The target was a bacterial YHS domain protein, of which the sequence may represent a single domain.

Target sequence: MENFMLSRRGLLLATGAVGLSGVARAVAPDSVKTTPVNTLGSDQTLAIRGYDPVAYFRDGGPRKGLKEHSVIRDEAVWRFASAENRKLFEADPGRYLPAYGGFCAYGTSRGYLVKIEPEAWSIVDGRLFLNYDLGVRATWLGDTTTYIARADGLWPKLMDRDIR

Starting minibinder: QEEEMRELEQELTALMTVLFKIEDNPENAEERLKNVEKKLEEAEEELEELEENAGDDEEAEEKIERMKEFLEVLKKMVEDLKEKNEEAQQ

Predicted starting complex, target first:
């Protein structure tokens, strides 16, 4: 677990910012603030399991990205299925970035950053959302308006916790 | 091996659902959380056994790592709910 998602020093993250200036600095985030990205898995730097965020919009489904088509953004490696998709992402990242750093939208609506399955995706009002699995997606689809509003409200707080 | 991993992942997902139900209705939360904790300990033991038996299978190792990460989130959810329940009783 990295500092941006769920620190393996999770208890230290909760206490390391309080009362110990030297310790707080030692465990503090980098001087450049970045948005947490879901790199859960065996590759701690690979965003959303290496799936192409642009492909969801262009192809209507998950596409595994290729190592040779990648961008480093927010301390994560984003992969794309083609050079064209990489260029589209670079030109307008906000258009293609998944909501909540690519963590499960349902989990985020409950205050937790959990993994996703690339097949458990939805585009709602031009925004890409990912879910834990298809079962959780089915629950989430039952009231996307409420879950999105909750997650939008919680995400800034979750972002700050992971950076600390 | 694959079937066992699938069943364990399904069990962990079910425990997440139970924890959300406890958050929505915290009646008898202390007792319900202890039961979830017991099941998480059992799942952790199963996960360690699966890890021991995975050998060189990279796909199995990746799935196990993801389940270990998920297990840690579930443990945190339990701790958060315990704190919330204790604060509500004060």
């Amino acid at each position: 677990m990295e500092n941006f998602m769920l620190s393996r020093r999770g208890l230290l993250l909760a206490t390391g910012a309080v009362g110990l200036s030297g310790v707080a600095r030692a465990v503090a985030p980098d001087s450049v603030k970045t948005t947490p990205v879901n790199t859960l898995g065996s590759d701690q730097t690979l965003a959303i399991r290496g799936y192409d965020p642009v492909a969801y919009f262009r192809d209507g489904g998950p596409r595994k990205g290729l190592k040779e088509h990648s961008v480093i953004r927010d301390e994560a490696v984003w992969r794309f299925a083609s050079a064209e998709n990489r260029k589209l992402f670079e030109a307008d990242p906000g258009r293609y970035l998944p909501a909540y750093g690519g963590f499960c939208a349902y989990g985020t609506s409950r205050g937790y950053l959990v993994k996703i399955e690339p097949e458990a995706w939805s585009i709602v009002d031009g925004r890409l959302f990912l879910n834990y699995d298809l079962g959780v997606r089915a629950t989430w689809l039952g009231d996307t308006t409420t879950y999105i509003a909750r997650a939008d409200g919680l995400w800034p707080k979750l972002m700050d916790r992971d950076i600390r | 091996q694959e079937e066992e991993m699938r069943e364990l992942e399904q069990e962990l997902t079910a425990l997440m659902t139970v924890l959300f139900k406890i958050e929505d209705n915290p009646e008898n939360a202390e007792e319900r959380l202890k039961n979830v904790e017991k099941k998480l300990e059992e799942a952790e033991e199963e996960l360690e056994e699966l890890e021991e038996n995975a050998g060189d299978d990279e796909e199995a190792e990746e799935k196990i790592e993801r389940m270990k990460e998920f297990l840690e989130v579930l443990k945190k959810m339990v701790e958060d709910l315990k704190e919330k329940n204790e604060e509500a009783q004060q």

All structures and outcomes described here were computed, and reflect a model's reading of the interface rather than any laboratory measurement.

The first variant placed glutamine in place of Phe20, in the binder's first helix, and predicted binding was reduced. The phenylalanine had rested against the target's Tyr106 and Arg110, with a backbone hydrogen bond to the latter, whereas the variant could not be positioned reliably. A flexible, polar amide was probably a poor substitute for a flat ring against these side chains. The starting design remained the incumbent.

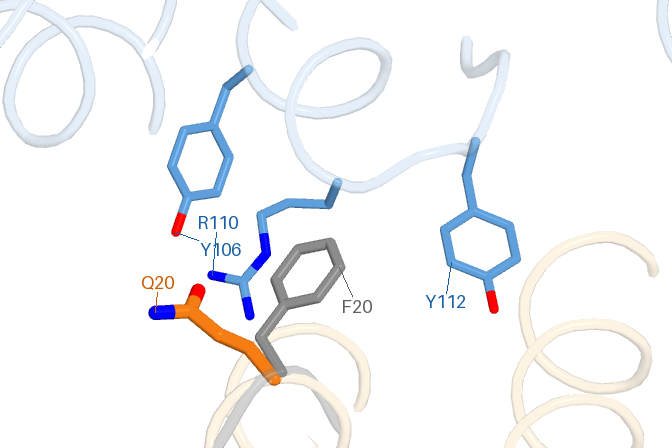
Glutamine (orange, new) in place of Phe20 (gray, old), laid onto the earlier pose near the target's Tyr106, Arg110 and Tyr112 (blue). Only one of the repeated predictions is pictured each time, with dashes for its possible hydrogen bonds; the text follows the consensus of the predictions, so the two can differ.

With leucine in place of Thr17 in the first helix, and glutamate in place of Lys63 and serine in place of Arg66 in the third, predicted affinity increased greatly. Arg66 had lain against the target's Gly41, close to the similarly charged Arg49; in the shifted pose, serine hydrogen-bonded to the Gly41 backbone. Leu17 grazed the target's Val136, which threonine had not steadily reached, and neither residue at position 63 held a contact. Relief of charge repulsion may have helped, although the mutations were not separated. All three were carried forward in the new incumbent.

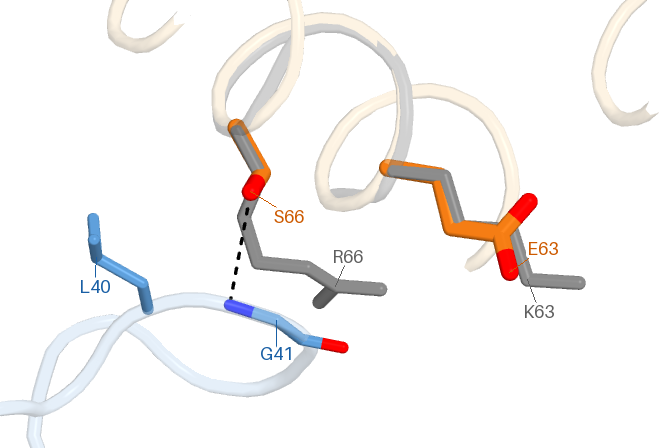
Serine in place of Arg66 and glutamate in place of Lys63 near the target's Leu40 and Gly41, with the old binder laid onto the new pose.

Histidine in place of Glu9, combined with glutamine in place of Lys76, was strongly disfavored by the calculation. The binder shifted, and position 9 exchanged its salt bridge with the target's Lys115 for packing and a hydrogen bond with Tyr132. Gln76 escaped the lysine's proximity to the target's positive Arg161 but found no lasting partner. The lost salt bridge may have outweighed these apparent gains, and the incumbent was retained.

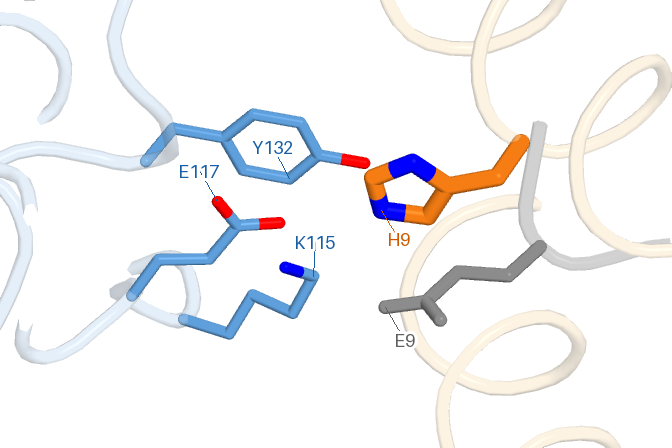
Histidine in place of Glu9, with the target's Lys115, Glu117 and Tyr132.

The next variant carried isoleucine in place of Glu23, lysine in place of Glu62 and tyrosine in place of Met77, and predicted binding was sharply reduced. In the incumbent, Glu23 formed a salt bridge with the target's Arg110, while Glu62 and Met77 lay against its Ser42 and Tyr112, respectively. No dependable arrangement emerged for the variant, which was set aside. Isoleucine could not have preserved the salt bridge, but the charge reversal or the added ring might equally have been responsible.

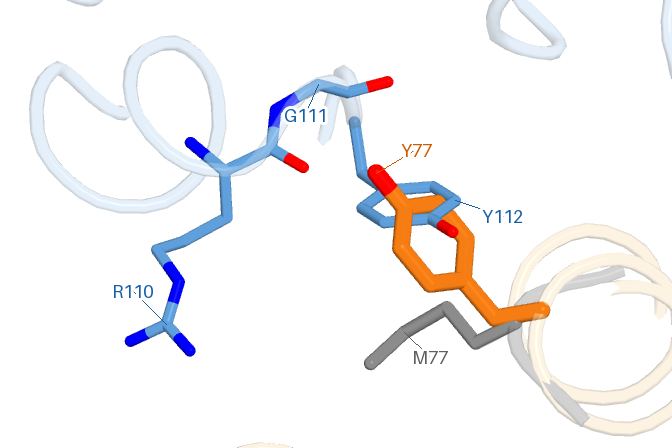
Tyrosine in place of Met77, laid onto the earlier pose near the target's Arg110, Gly111 and Tyr112.

Leucine in place of Val73, in the third helix, decreased predicted affinity. Both side chains touched the target's Tyr112, but with leucine the binder moved: its Phe20 gained contact with Tyr112, its Phe70 lost the target's Val114, and its Lys76 drew away from the target's Arg161. The longer side chain seemed to disturb the neighboring packing, and valine was kept.

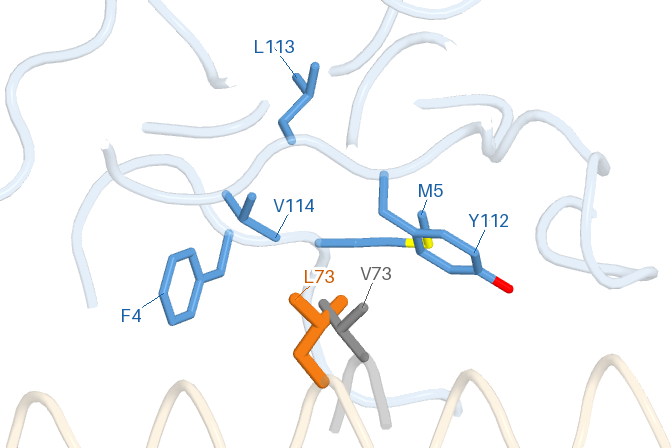
Leucine in place of Val73, with target residues including Tyr112, Leu113 and Val114.

Glutamine in place of Glu61, together with aspartate in place of Glu69, was favored by the calculation. Position 61 had no persistent target contact in either form. Glu69 had only brushed the target's Leu40 and Gln44, whereas the shorter aspartate lay against its Met1. These contacts offered little explanation for the gain, which could not be assigned to either mutation. Both entered the incumbent.

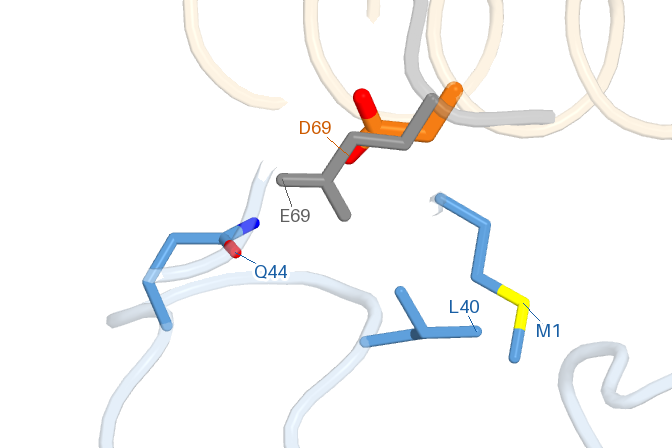
Aspartate in place of Glu69, with the target's Met1, Leu40 and Gln44.

Introducing histidine in place of Thr13, glutamine in place of Glu23 and tyrosine in place of Asp80 led to a large decrease in predicted affinity. Thr13 had packed against and hydrogen-bonded to the target's Tyr132, Glu23 had paired with its Arg110, and Asp80 had hydrogen-bonded to its Tyr112. The variant's placement was uncertain. Losing a charge partner while swapping small polar groups for rings plausibly disrupted these interactions, and none of the mutations was kept.

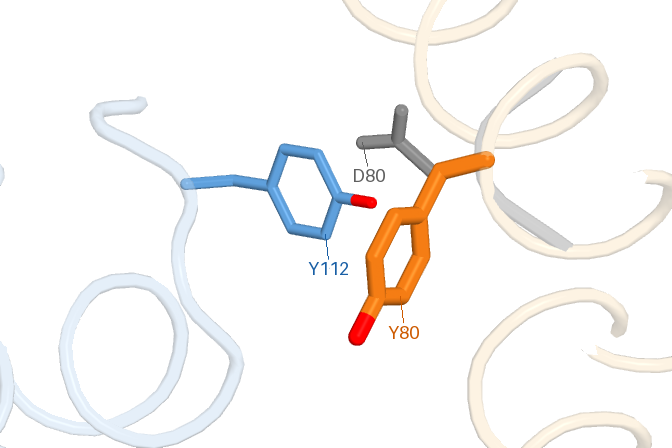
Tyrosine in place of Asp80, laid onto the earlier pose beside the target's Tyr112.

The calculation also strongly disfavored valine in place of Met16, methionine in place of Glu23 and glutamate in place of Asp69, made together. The original residues had engaged the target's Tyr132, Arg110 and Met1, respectively, but the variant yielded no trustworthy complex and was dropped. Glutamate at position 69 had been compatible with earlier incumbents, so the shortened side chain at 16 and the missing charge at 23 were the likelier causes.

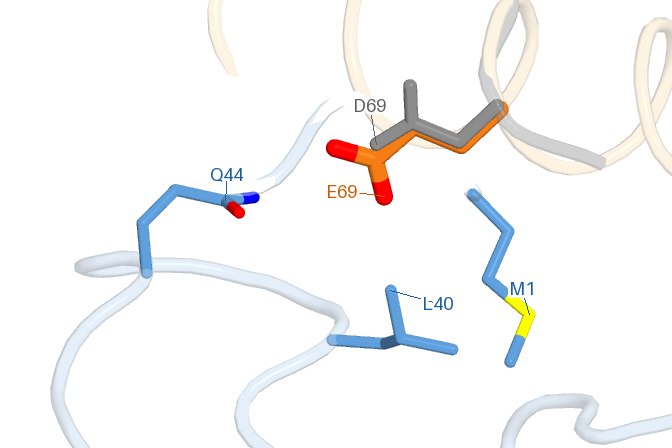
Glutamate in place of Asp69, laid onto the earlier pose near the target's Met1, Leu40 and Gln44.

With glutamine in place of Leu17, predicted binding was reduced. Each residue made only glancing contact with the target's Val136, so the contacts did not account for the difference. A nonpolar side chain may have better suited the vicinity of the valine, or better supported the binder's own fold. Leucine was retained.

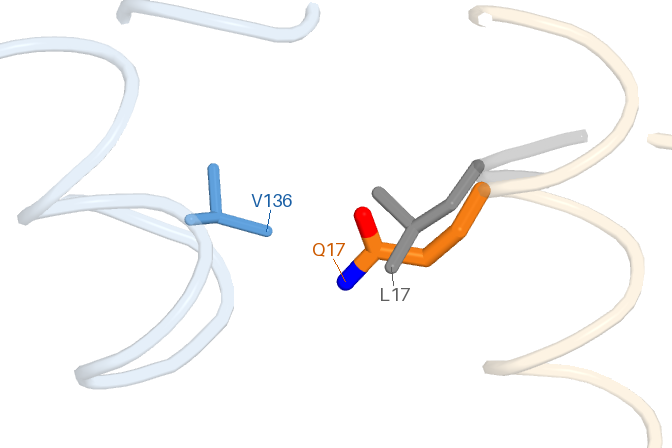
Glutamine in place of Leu17, beside the target's Val136.

Tryptophan in place of Met77 decreased predicted affinity markedly. The methionine had lain against the target's Tyr112, and its replacement alone left the binder without a well-defined position. A slender, flexible side chain could presumably adapt to the tyrosine ring in a way that the broad, rigid indole could not. The incumbent stood.

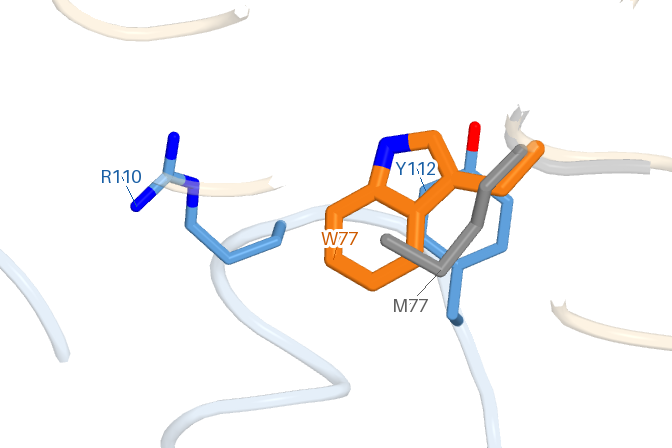
Tryptophan in place of Met77, laid onto the earlier pose near the target's Arg110 and Tyr112.

A variant with leucine in place of Glu9, arginine in place of Lys76 and isoleucine in place of Met77 was heavily disfavored by the calculation. Leu9 touched the target's Lys115 but could not form the glutamate's salt bridge. In the displaced binder, Arg76 skimmed the target's Tyr112 rather than lying near its Arg161, Ile77 preserved contact with Tyr112, and Phe20 also reached that ring. The added packing apparently did not offset the lost charge pair or the altered fit, and the variant was discarded.

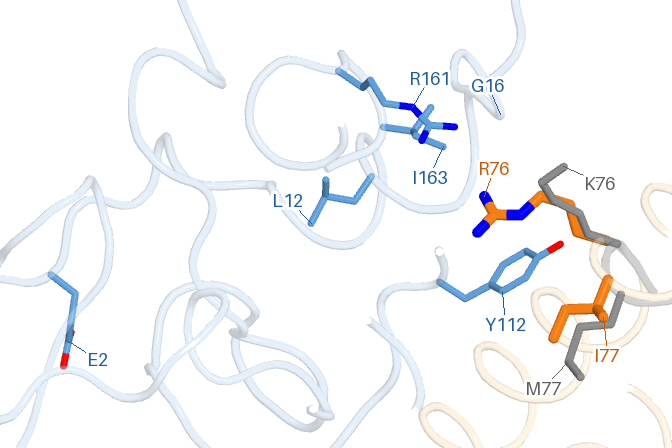
Arginine in place of Lys76 and isoleucine in place of Met77, with target residues including Tyr112, Arg161 and Ile163.

Predicted binding was greatly reduced by phenylalanine in place of Thr13, glutamine in place of Phe20 and glutamine in place of Glu62. Thr13 had engaged the target's Tyr132, and Phe20 its Tyr106 and Arg110, while Glu62 had no regular partner in this incumbent. The model could not settle on a binding mode. Gln20 had already been disfavored alone, and losing the threonine hydroxyl may have compounded its effect. The incumbent was unchanged.

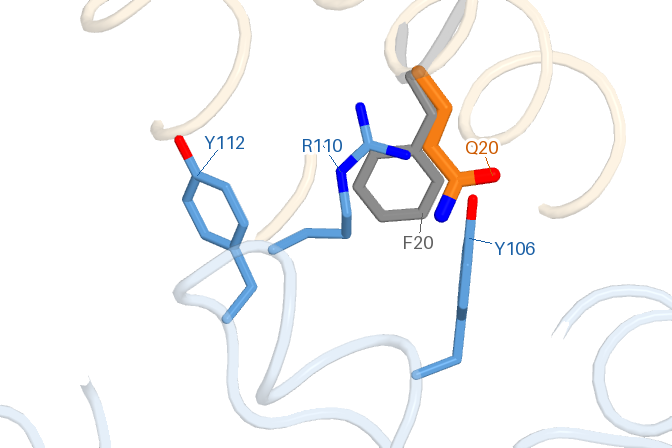
Glutamine in place of Phe20, laid onto the earlier pose near the target's Tyr106, Arg110 and Tyr112.

Lysine in place of Glu9, leucine in place of Met16 and isoleucine in place of Phe20, all in the first helix, decreased predicted affinity steeply. The replaced residues had contacted the target's Lys115, Tyr132, and Tyr106 and Arg110, respectively, and the variant had no reliable placement. Lysine would be expected to repel Lys115, and branched aliphatic groups might not reproduce the original packing. The individual effects remained unresolved, and none of the mutations was adopted.

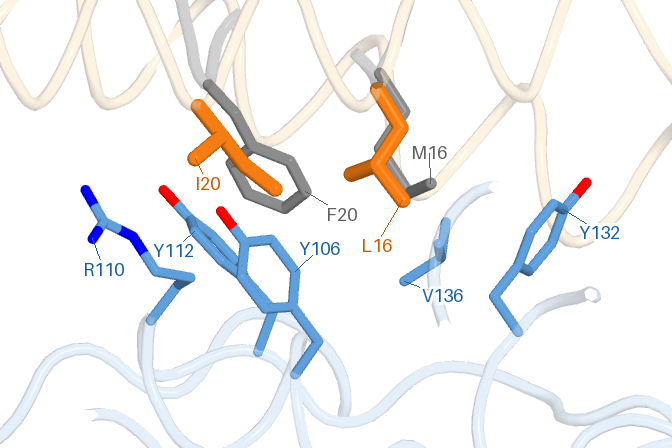
Isoleucine in place of Phe20 and leucine in place of Met16, with target residues including Tyr106, Arg110 and Tyr132.

With leucine in place of Asp69, predicted binding was improved. Where aspartate had touched the target's Met1, leucine packed against its Leu40, a nonpolar loop residue that probably suited a hydrocarbon neighbor better than a carboxylate. The pose adjusted, and the binder's Glu62 gained backbone-mediated hydrogen bonds with the target's Gln44, though it also approached the negatively charged Asp43. This variant became the incumbent.

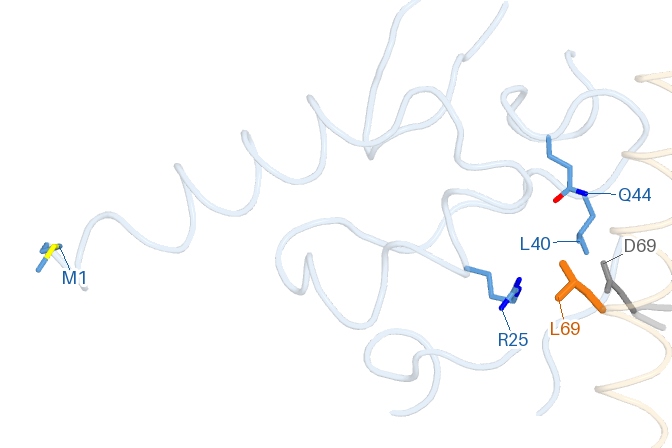
Leucine in place of Asp69, with the target's Met1, Arg25, Leu40 and Gln44.

Asparagine in place of Met67, aspartate in place of Leu69 and isoleucine in place of Met77 together caused a large drop in predicted affinity. Asn67 hydrogen-bonded to the target's Lys115, whereas methionine had held no target contact, and positions 69 and 77 still touched its Leu40 and Tyr112. However, the binder moved, bringing Phe20 onto Tyr112 and separating Glu62 from the target's Asp43 and Gln44. Undoing the preceding gain probably contributed, and Met67 may have supported the binder's fold. The incumbent was kept.

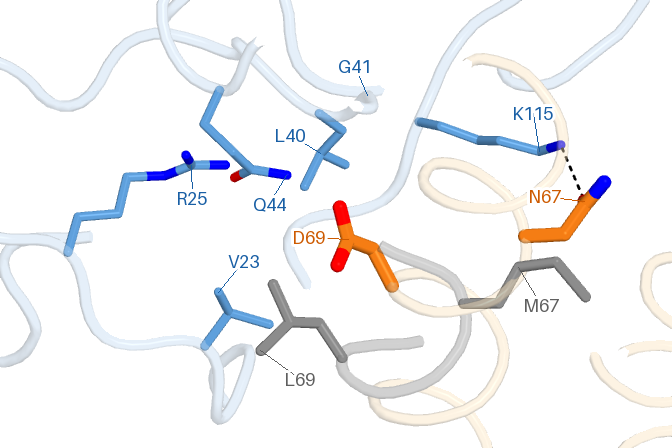
Aspartate in place of Leu69 and asparagine in place of Met67, with target residues including Leu40, Gln44 and Lys115.

The combination of leucine in place of Phe20, histidine in place of Glu65 and leucine in place of Val73 was strongly disfavored by the calculation. In the incumbent, Phe20 covered the target's Tyr106 and Arg110, Glu65 lightly touched its Gln44, and Val73 met its Tyr112. The variant could not be placed with any certainty and was not pursued. Leu73 had been disfavored by itself, and removing the aromatic ring likely added to the loss.

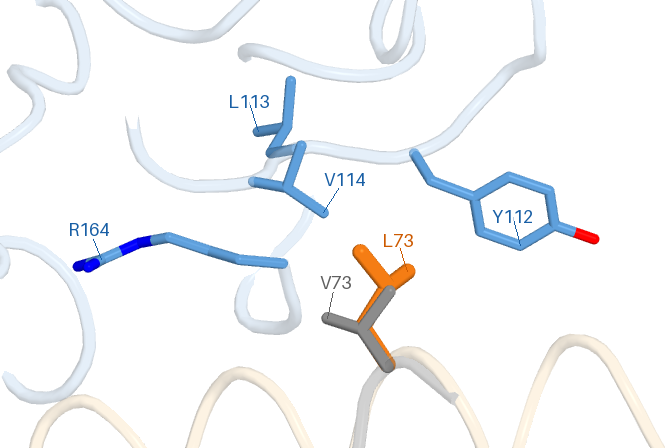
Leucine in place of Val73, laid onto the earlier pose near target residues including Tyr112, Leu113 and Val114.

With glycine in place of Glu23, isoleucine in place of Leu69 and phenylalanine in place of Asp80, predicted binding was severely reduced. The original residues had supplied the salt bridge to the target's Arg110, packing on its Leu40 and a hydrogen bond to its Tyr112. No convincing complex was obtained. Glycine and phenylalanine could not supply those polar interactions, and glycine may also have loosened the first helix, so little could be inferred about isoleucine. The incumbent was retained.

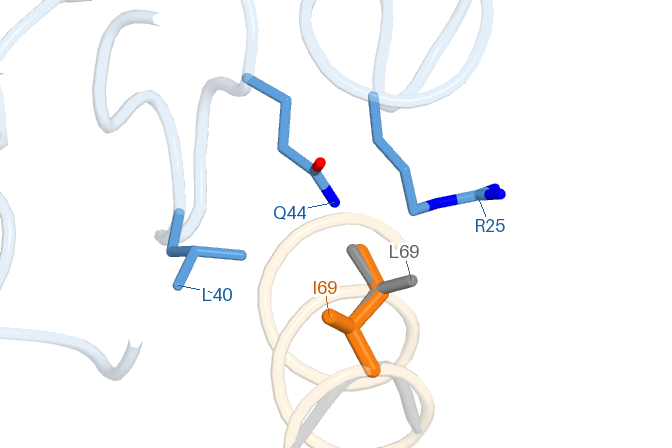
Isoleucine in place of Leu69, laid onto the earlier pose near the target's Arg25, Leu40 and Gln44.

The best design overall therefore carried leucine in place of Thr17, glutamine in place of Glu61, glutamate in place of Lys63, serine in place of Arg66 and leucine in place of Glu69. Its interface was modelled with confidence, and its predicted binding was greatly improved over the start.

Final sequence: QEEEMRELEQELTALMLVLFKIEDNPENAEERLKNVEKKLEEAEEELEELEENAGDDEEAQEEIESMKLFLEVLKKMVEDLKEKNEEAQQ

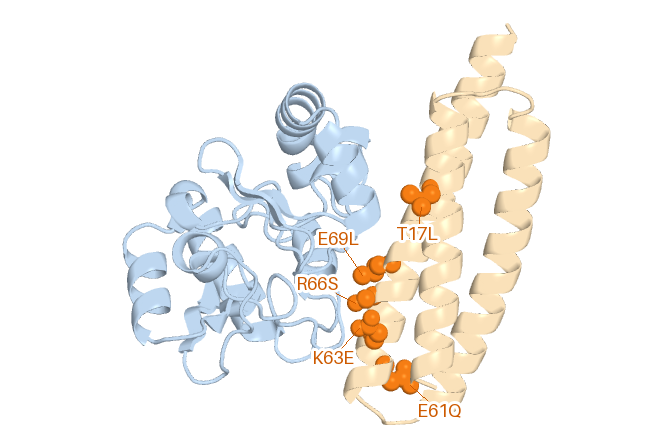
The whole final complex, with the target in pale blue, the binder in pale orange and the side chains that differ from the start as orange spheres.

Taken together, the predictions favored a binder that met the target's basic residues with acidic side chains and its tyrosines with closely fitted packing. In the first helix, Glu9 paired with the target's Lys115, and Glu23 and Asp24 with its Arg110. The small, polar Thr13 and flexible Met16 engaged the target's Tyr132, the aromatic Phe20 covered its Tyr106 and Arg110, and leucine was preferred to glutamine near its Val136.

In the third helix, Phe70 packed against the target's Val114 and Tyr132, while compact Val73, pliable Met77 and hydrogen-bonding Asp80 surrounded its Tyr112. Along the target's loop from Leu40 to Gln44, the predictions favored nonpolar leucine at binder position 69, accompanied by Ser66 and Glu62 as hydrogen-bonding partners. Glu63, initially without a contact, ultimately joined this loop and formed a salt bridge with the target's Arg49, suggesting that positive charge was best kept away from this region.

The clearest changes to avoid, each disfavored alone, were glutamine at binder position 17 or 20, leucine at 73 and tryptophan at 77. Every variant that replaced Glu9, Thr13, Met16, Glu23 or Asp80 was also strongly disfavored, although always alongside other mutations, so the predictions supported keeping these residues without establishing the contribution of each.